Interviewer: The target is a Micrococcaceae protein containing the DNA-binding domain of methylated-DNA-[protein]-cysteine S-methyltransferase: MNEAGVQEPIEYGQAVHQLARLIPAGAVLSYGDVAELLGSGGPRQVGKAMALAPGGTPWWRVLRANGSIADPLMPVALEHWNEEKLALPEKKVDMNKFRWNPTPAAWDEIDILRSSLGNPKMSEMDDEL

The starting minibinder is: QVNPRQLSPDELQEYMEQIYLQNPEAFENPDEDEGNTTPEAAPTRAESRAYRRRLRQQRQQYHGRRYQ

Computed backbone of the complex, before any changes:
Amino acid sequence: MNEAGVQEPIEYGQAVHQLARLIPAGAVLSYGDVAELLGSGGPRQVGKAMALAPGGTPWWRVLRANGSIADPLMPVALEHWNEEKLALPEKKVDMNKFRWNPTPAAWDEIDILRSSLGNPKMSEMDDEL
Amino acid sequence: QVNPRQLSPDELQEYMEQIYLQNPEAFENPDEDEGNTTPEAAPTRAESRAYRRRLRQQRQQYHGRRYQ
Repeated sequence: MNEAGVQEPIEYGQAVHQLARLIPAGAVLSYGDVAELLGSGGPRQVGKAMALAPGGTPWWRVLRANGSIADPLMPVALEHWNEEKLALPEKKVDMNKFRWNPTPAAWDEIDILRSSLGNPKMSEMDDEL
Repeated sequence: QVNPRQLSPDELQEYMEQIYLQNPEAFENPDEDEGNTTPEAAPTRAESRAYRRRLRQQRQQYHGRRYQ
């Protein structure tokens, strides 16, 4: 018997974009960090979603693990990083210094996103820990 | 020659998509980041794993719960 009051989960890319909007000015995540917070997917899926980010998504706060971003975006990213006091002289962000530490209120929002995705556990998230 | 700093939000979205279509790895891999070009501030893999472990611990403590 089909009794699930089925709430269709949101698409993974939508969750990525909504999570990015939670990152405050002056904080950053890597692509892999986003997947960690969502509890599913991986850096490749996050990168694809960020490439398709709608206007208003703070894409300059989701970076490669070394604090860099795609070269063609660098001129725009540097303006944002300078405004947010993130920029290093090497045109990268110091990930260890600025990696986001979510507040309890942010964790409430993140858990809503994780629940909206349905099953958060993926074997890809079971890495070399 | 379009200056990306002058693009509207919708135009910038299309520009980002074109960058991805030409090189999908541009949005996820540090292509040249093999230690020779790593700034002093770049995290090691161990530092990134430690950060993610702290995130999992924070979430667990926040919920009082089930995962490590």

Where do they meet?

Designer: Binder helix 1 and the following loop cover target A51, W59, P72 and L73. Helix 2 runs past target D33, E36, R99 and W107. All structures and outcomes here are computed, with no affinity measured.

Interviewer: Take P9N/A41M/Y62K. P9 grazes target G55, A41 touches D94, and Y62 rests on W107 and hydrogen-bonds to D108.

Designer: It underperforms badly in silico. The binder shifts, N9 only brushes the target, M41 loses contact, and K62 touches just target P104. Losing the tyrosine's contacts may contribute.

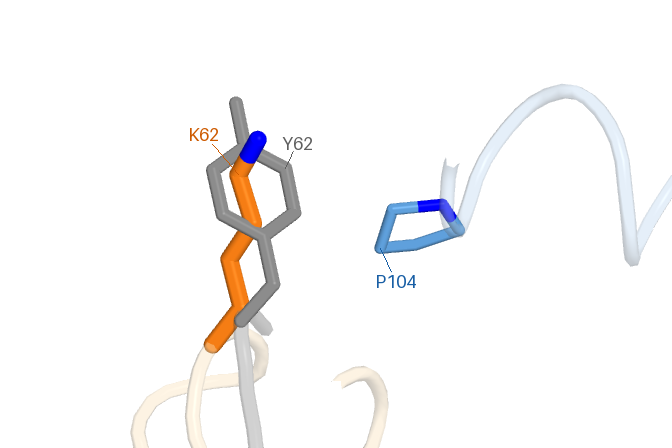
Y62K near target P104, with the old binder overlaid on the new pose; old side chains are gray, new ones orange and target residues blue. Each close-up shows one of several predicted models, with close polar atoms joined by dashes; the description keeps to bonds found in a majority of the models.

Interviewer: What about N29D/Y51F/Y62R? N29 skims target R64, while Y51 lies against D33, R99 and W100, bonding to W100's backbone.

Designer: Predicted affinity is higher, and this variant becomes the template, the design later mutations build on. D29 meets target R64 and bonds to A65's backbone. F51 loses the hydroxyl's bond but adds target L29. R62 keeps W107, bonds to P104's backbone and bridges D108 and D111. Arginine plausibly suits an aromatic ring flanked by acids, though no mutation is isolated.

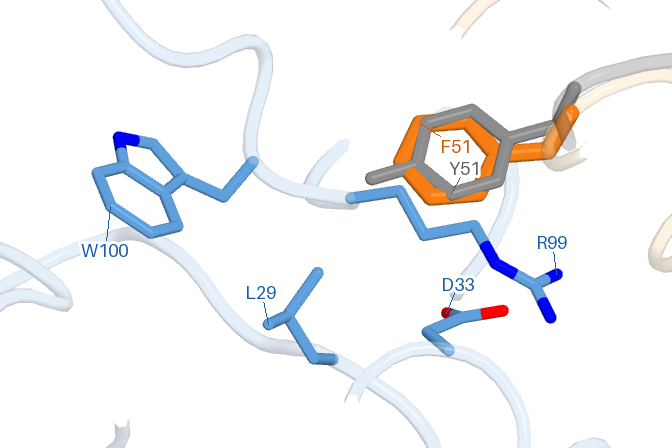
Y51F among target L29, D33, R99 and W100.

Interviewer: And R5S/E25D/F27W/F51K? R5 pairs with target E79, E25 grazes R64, and F27 sits against G47, A51 and L73.

Designer: It falls far below the template in silico, with no reliable placement. Tryptophan may crowd F27's site, and lysine may suit F51's poorly beside target R99.

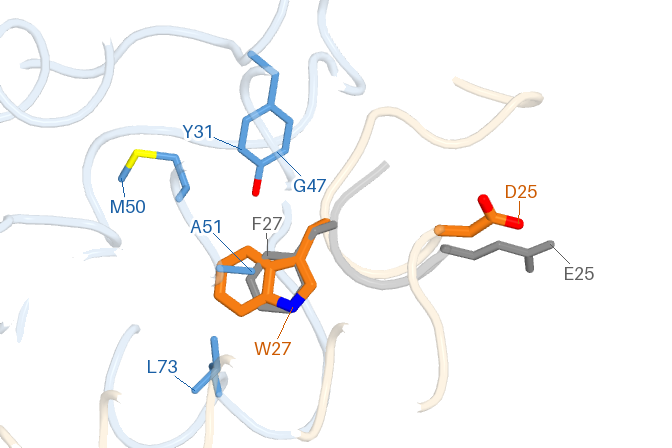
F27W and E25D, with target Y31, G47, M50, A51 and L73.

Interviewer: Consider Y15F/I19V/R56I/R59E. Y15 and I19 cover target P72 and L73, R56 pairs with E36, and R59 lies on W107 and pairs with D111.

Designer: These are predicted to diminish binding sharply. In a shifted pose, F15 keeps its partners, V19 loses target L73, and I56 and E59 touch W107 without salt bridges. This acidic stretch probably prefers positive side chains.

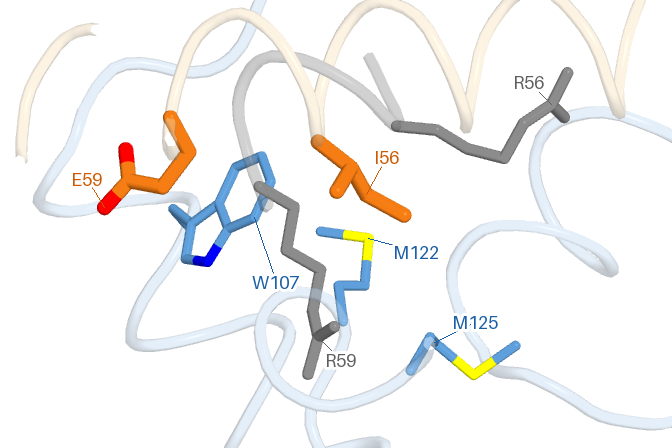
R59E and R56I near target W107, M122 and M125, with the old binder overlaid on the new pose.

Interviewer: How does E17M/F51Y/R59D fare? E17 touches target L52, and the other two sit in helix 2's contact face.

Designer: Predicted affinity is much lower. The binder moves; M17 keeps target L52, Y51 bonds to the W100 and N101 backbone, and D59 loses contact. The starting design accommodates Y51, so an acid replacing R59 near target D111 is the likelier culprit.

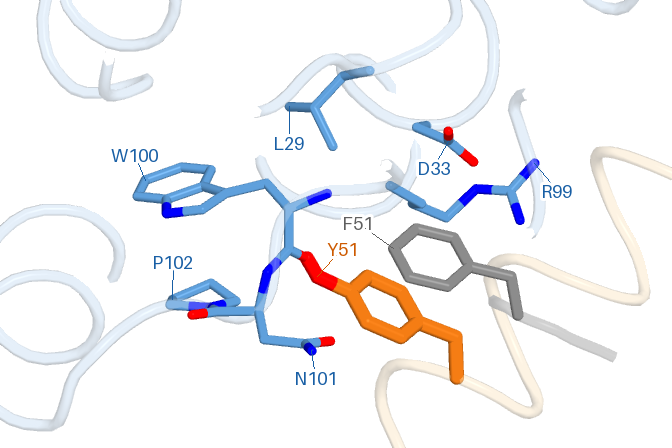
F51Y beside target L29, D33 and R99 through P102.

Interviewer: What of R5Q/I19L/R65L? R5 touches target P75 and E79, I19 touches P72 and L73, and R65 has no steady partner.

Designer: It is level with the template in silico and isn't kept. Q5 replaces the salt bridge to target E79 with a hydrogen bond, L19 keeps both partners, and L65 stays free. The charge at position 5 looks dispensable.

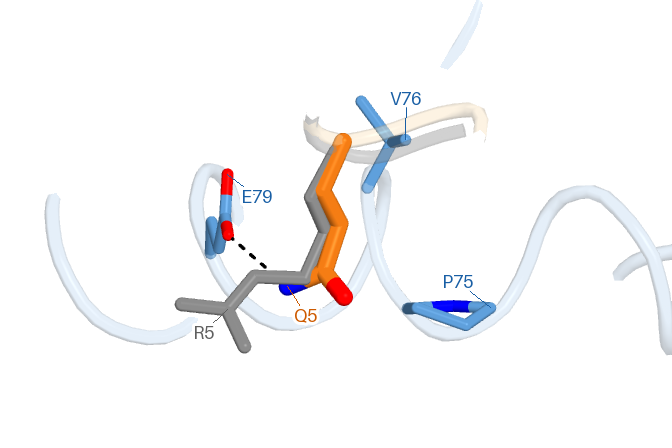
R5Q beside target P75, V76 and E79.

Interviewer: Try Y20D/E25Y/Q58H/Y67D. Y20 lies on target K48 and A51, Q58 bonds to N101 and W107, and E25 and Y67 contribute little contact.

Designer: The variant underperforms severely in silico, and no dependable pose emerges. Removing Y20's ring or Q58's bonds could each matter.

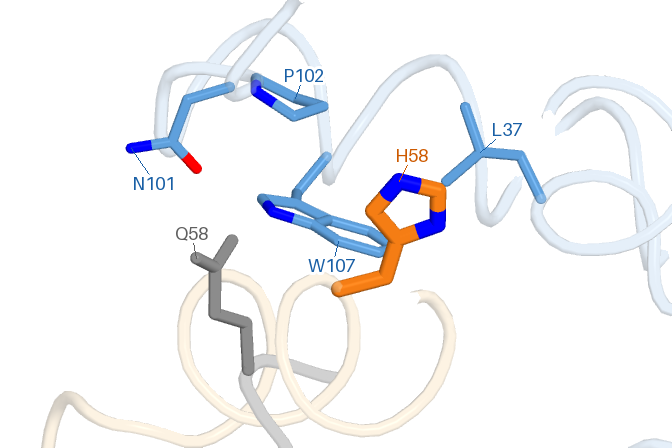
Q58H near target L37, N101, P102 and W107, with the variant overlaid on the earlier pose.

Interviewer: Then Q13M/F27I/E32K/E47A? Q13 touches target P54, F27 the A51 patch and E32 A65, while E47 bonds to N96.

Designer: Predicted affinity drops steeply. M13 adds target A53 and W59, but I27 only grazes G47, K32 detaches and A47 loses the bond. Neighboring binder residues also lose contacts with target R64, suggesting a loosened loop.

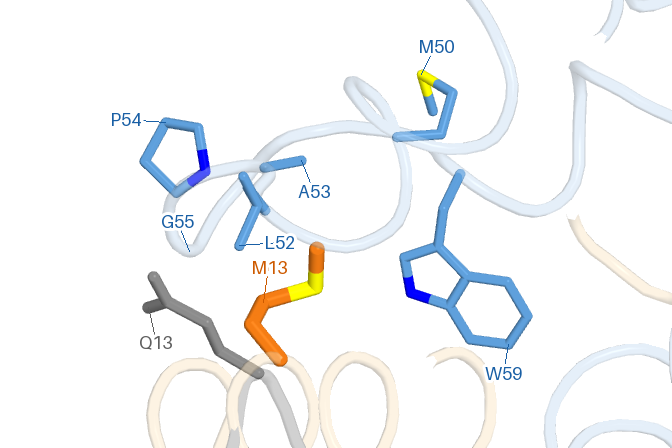
Q13M near target A53, P54 and W59.

Interviewer: What happens with R5Q/P9E/T44I/Q60R? R5 pairs with target E79, T44 touches A65 and N66, and P9 and Q60 lack steady partners.

Designer: This outperforms the template in silico and replaces it. Q5 hydrogen-bonds to target E79, E9 touches G55 and bonds to G56's backbone, I44 keeps threonine's partners, and R60 stays free. Binder D31 gains a bond to target N66. The new hydrogen bonds may help, but the credit is shared.

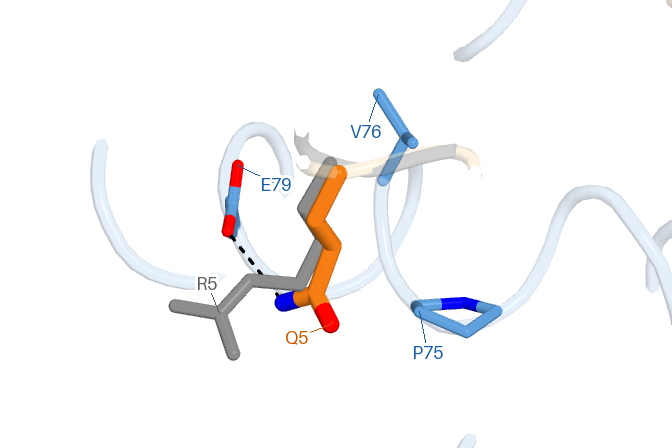
R5Q with target P75, V76 and E79.

Interviewer: Suppose Q5R/L12M/F51Y. Q5 bonds to target E79, L12 rests on W59, and F51 on L29, D33, R99 and W100.

Designer: Binding is predicted to diminish greatly. R5 regains its salt bridge and M12 adds target V76, but the pose changes, moving Y51 to W107 and M122. R5 and Y51 both occur in the starting design, so the contacts offer no clear cause.

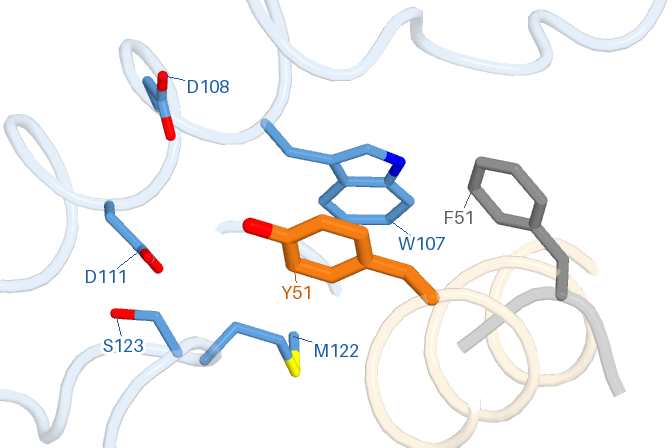
F51Y near target W107, D111 and M122, with the old binder overlaid on the new pose.

Interviewer: And Y20W/E25D/S48E/F51L? Y20 covers target K48 and A51, E25 skims R64, S48 bonds to R99, and F51 lies beside that arginine.

Designer: It underperforms by a wide margin in silico. W20 keeps its partners, but D25 and E48 pair with target R44, and L51 lands on K48. The new salt bridges apparently don't compensate for displacing helix 2.

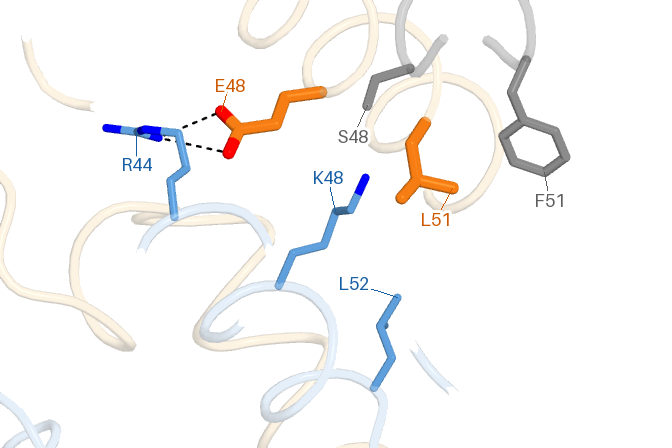
F51L and S48E near target R44, K48 and L52, with the old binder overlaid on the new pose.

Interviewer: How about F27Q/R59S/R65D? F27 reaches target L73, R59 lies on W107 and now pairs with D126, and R65 is free.

Designer: Predicted affinity is far lower. Q27 loses target L73, S59 trades its salt bridge for a bond to S123's backbone, and D65 touches nothing steadily. Losing either the ring or the positive charge could explain it.

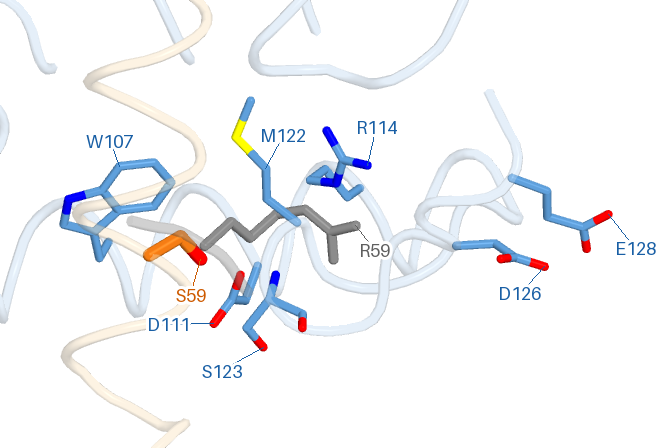
R59S near target W107, M122, S123 and D126.

Interviewer: Take I19Q/F27L/R56E/R62V. I19 and F27 share target L73, R56 pairs with E36, and R62 with D108 and D111.

Designer: The set is predicted to diminish binding heavily. Q19 and L27 both lose target L73, E56 faces E36's like charge, and V62 keeps W107 without salt bridges. Packing and charge pairing probably both suffer.

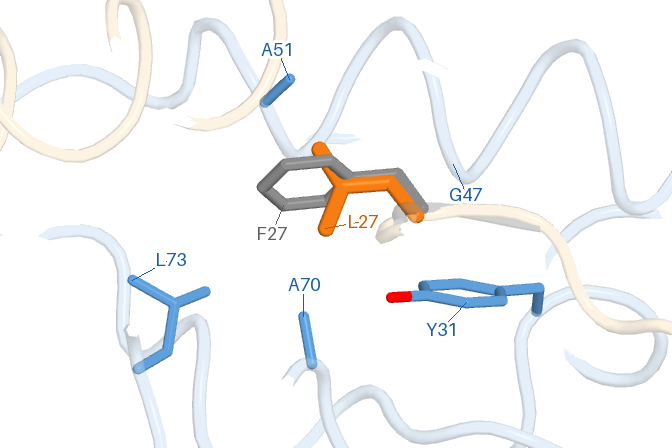
F27L with target Y31, G47, A51, A70 and L73.

Interviewer: What about Y20F/A26Q/E28N? Y20 covers target K48 and A51, the backbones of A26 and E28 bond to R64, and E28 pairs with R44.

Designer: Predicted affinity is essentially unchanged, so the template stays. F20 keeps its partners, suggesting the hydroxyl is unnecessary. Q26 adds target A70, D71 and P72, while N28 loses the salt bridge. Both backbone bonds survive, as they need no particular side chain.

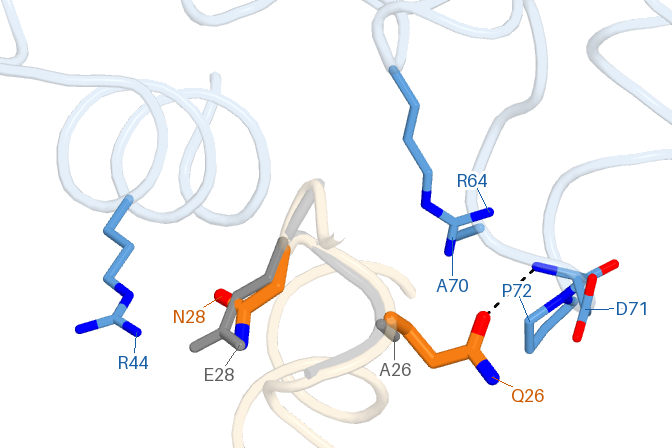
A26Q and E28N with target R44, R64, A70, D71 and P72.

Interviewer: Consider Q5F/L12I/F51W/R62N. Q5 bonds to target E79, L12 touches W59, F51 adjoins W100, and R62 bridges D108 and D111.

Designer: In silico, it underperforms substantially. I12 adds target V76 and W51 reaches E36 and L37, but F5 loses E79 and N62 loses contact altogether. Asparagine is probably too short to replace arginine there.

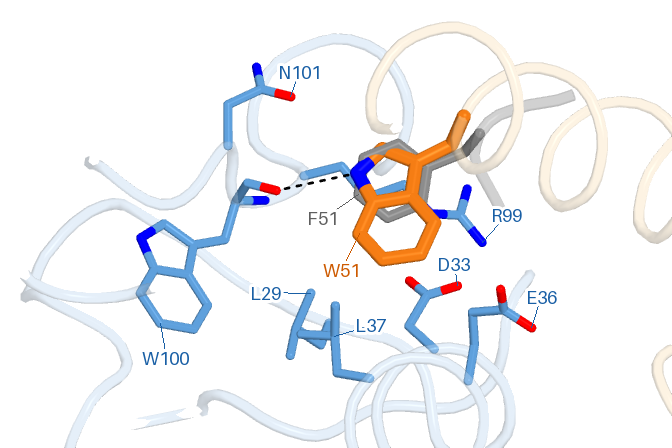
F51W among target L29, D33, E36, L37, R99 and W100.

Interviewer: And E9Y/A26G/L55D/R59T? E9 bonds to target G56, A26 to R64, L55 nestles against L37, P102 and W107, and R59 pairs with D126.

Designer: It falls well behind in silico, without a trustworthy pose. Aspartate in L55's hydrophobic site is a plausible cause, though not an isolated one.

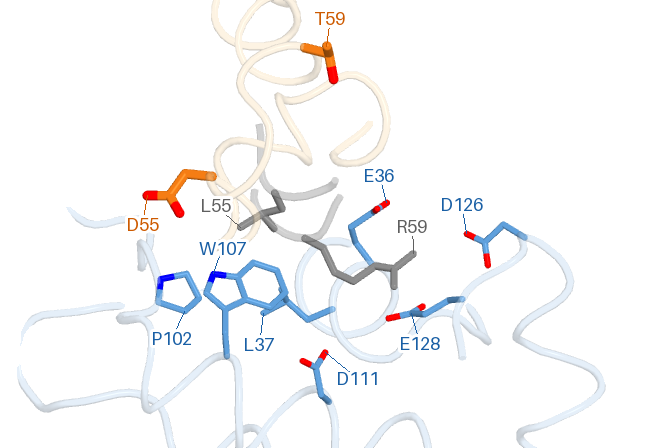
R59T and L55D near target L37, P102, W107 and D126, with the variant overlaid on the earlier pose.

Interviewer: What of E9D/Q13P/L55R? E9 bonds to target G56, Q13 touches A53 and P54, and L55 occupies that hydrophobic site.

Designer: Predicted affinity is much lower. The binder shifts, D9 loses its bond, P13 keeps only target P54, and R55 leaves the site for D108. Position 55 seems unsuited to either charge, and proline may also distort helix 1.

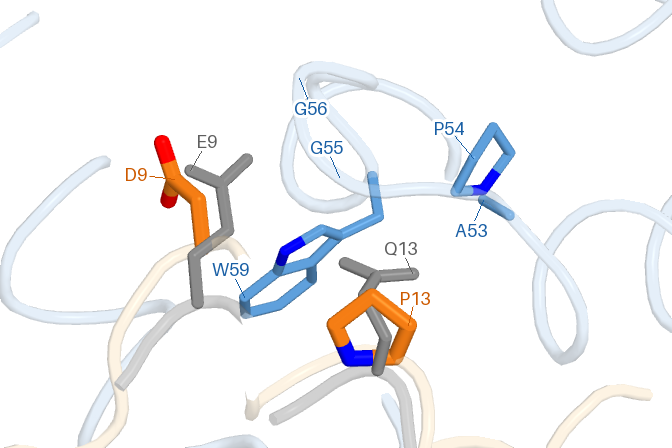
Q13P and E9D near target A53, P54, G55, G56 and W59.

Interviewer: Which design comes out best?

Designer: The one carrying R5Q/P9E/N29D/T44I/Y51F/Q60R/Y62R, which outperforms the start in silico with a confidently modelled interface: QVNPQQLSEDELQEYMEQIYLQNPEAFEDPDEDEGNTTPEAAPIRAESRAFRRRLRQQRRQRHGRRYQ

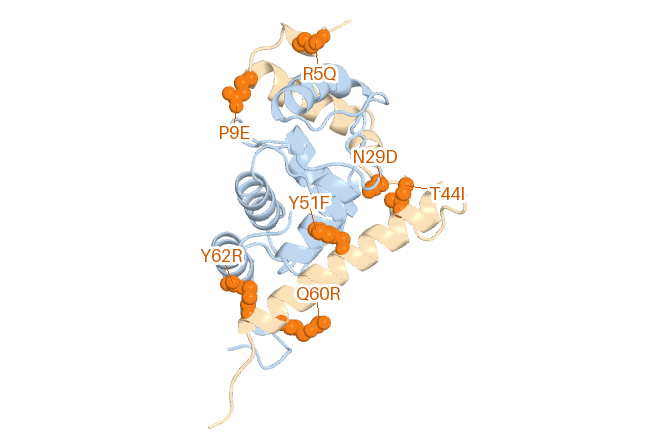
The whole final complex, target pale blue and binder pale orange, with side chains that differ from the start as orange spheres.

Interviewer: So what does this target want?

Designer: The predictions favor hydrophobic binder residues L12, Y15, M16, I19 and F27, plus a ring at 20, over target A51, W59, P72 and L73. They favor backbone bonds from binder 26 and 28 to target R64, with polar support from E9 and D29. On helix 2, they favor F51 and L55 for packing, Q58 for hydrogen bonds, and arginines at 56, 59 and 62 facing the target's acids. Although mutations always come in groups, the predictions argue against replacing F27, putting charge at 55, or swapping those arginines for acidic or short side chains.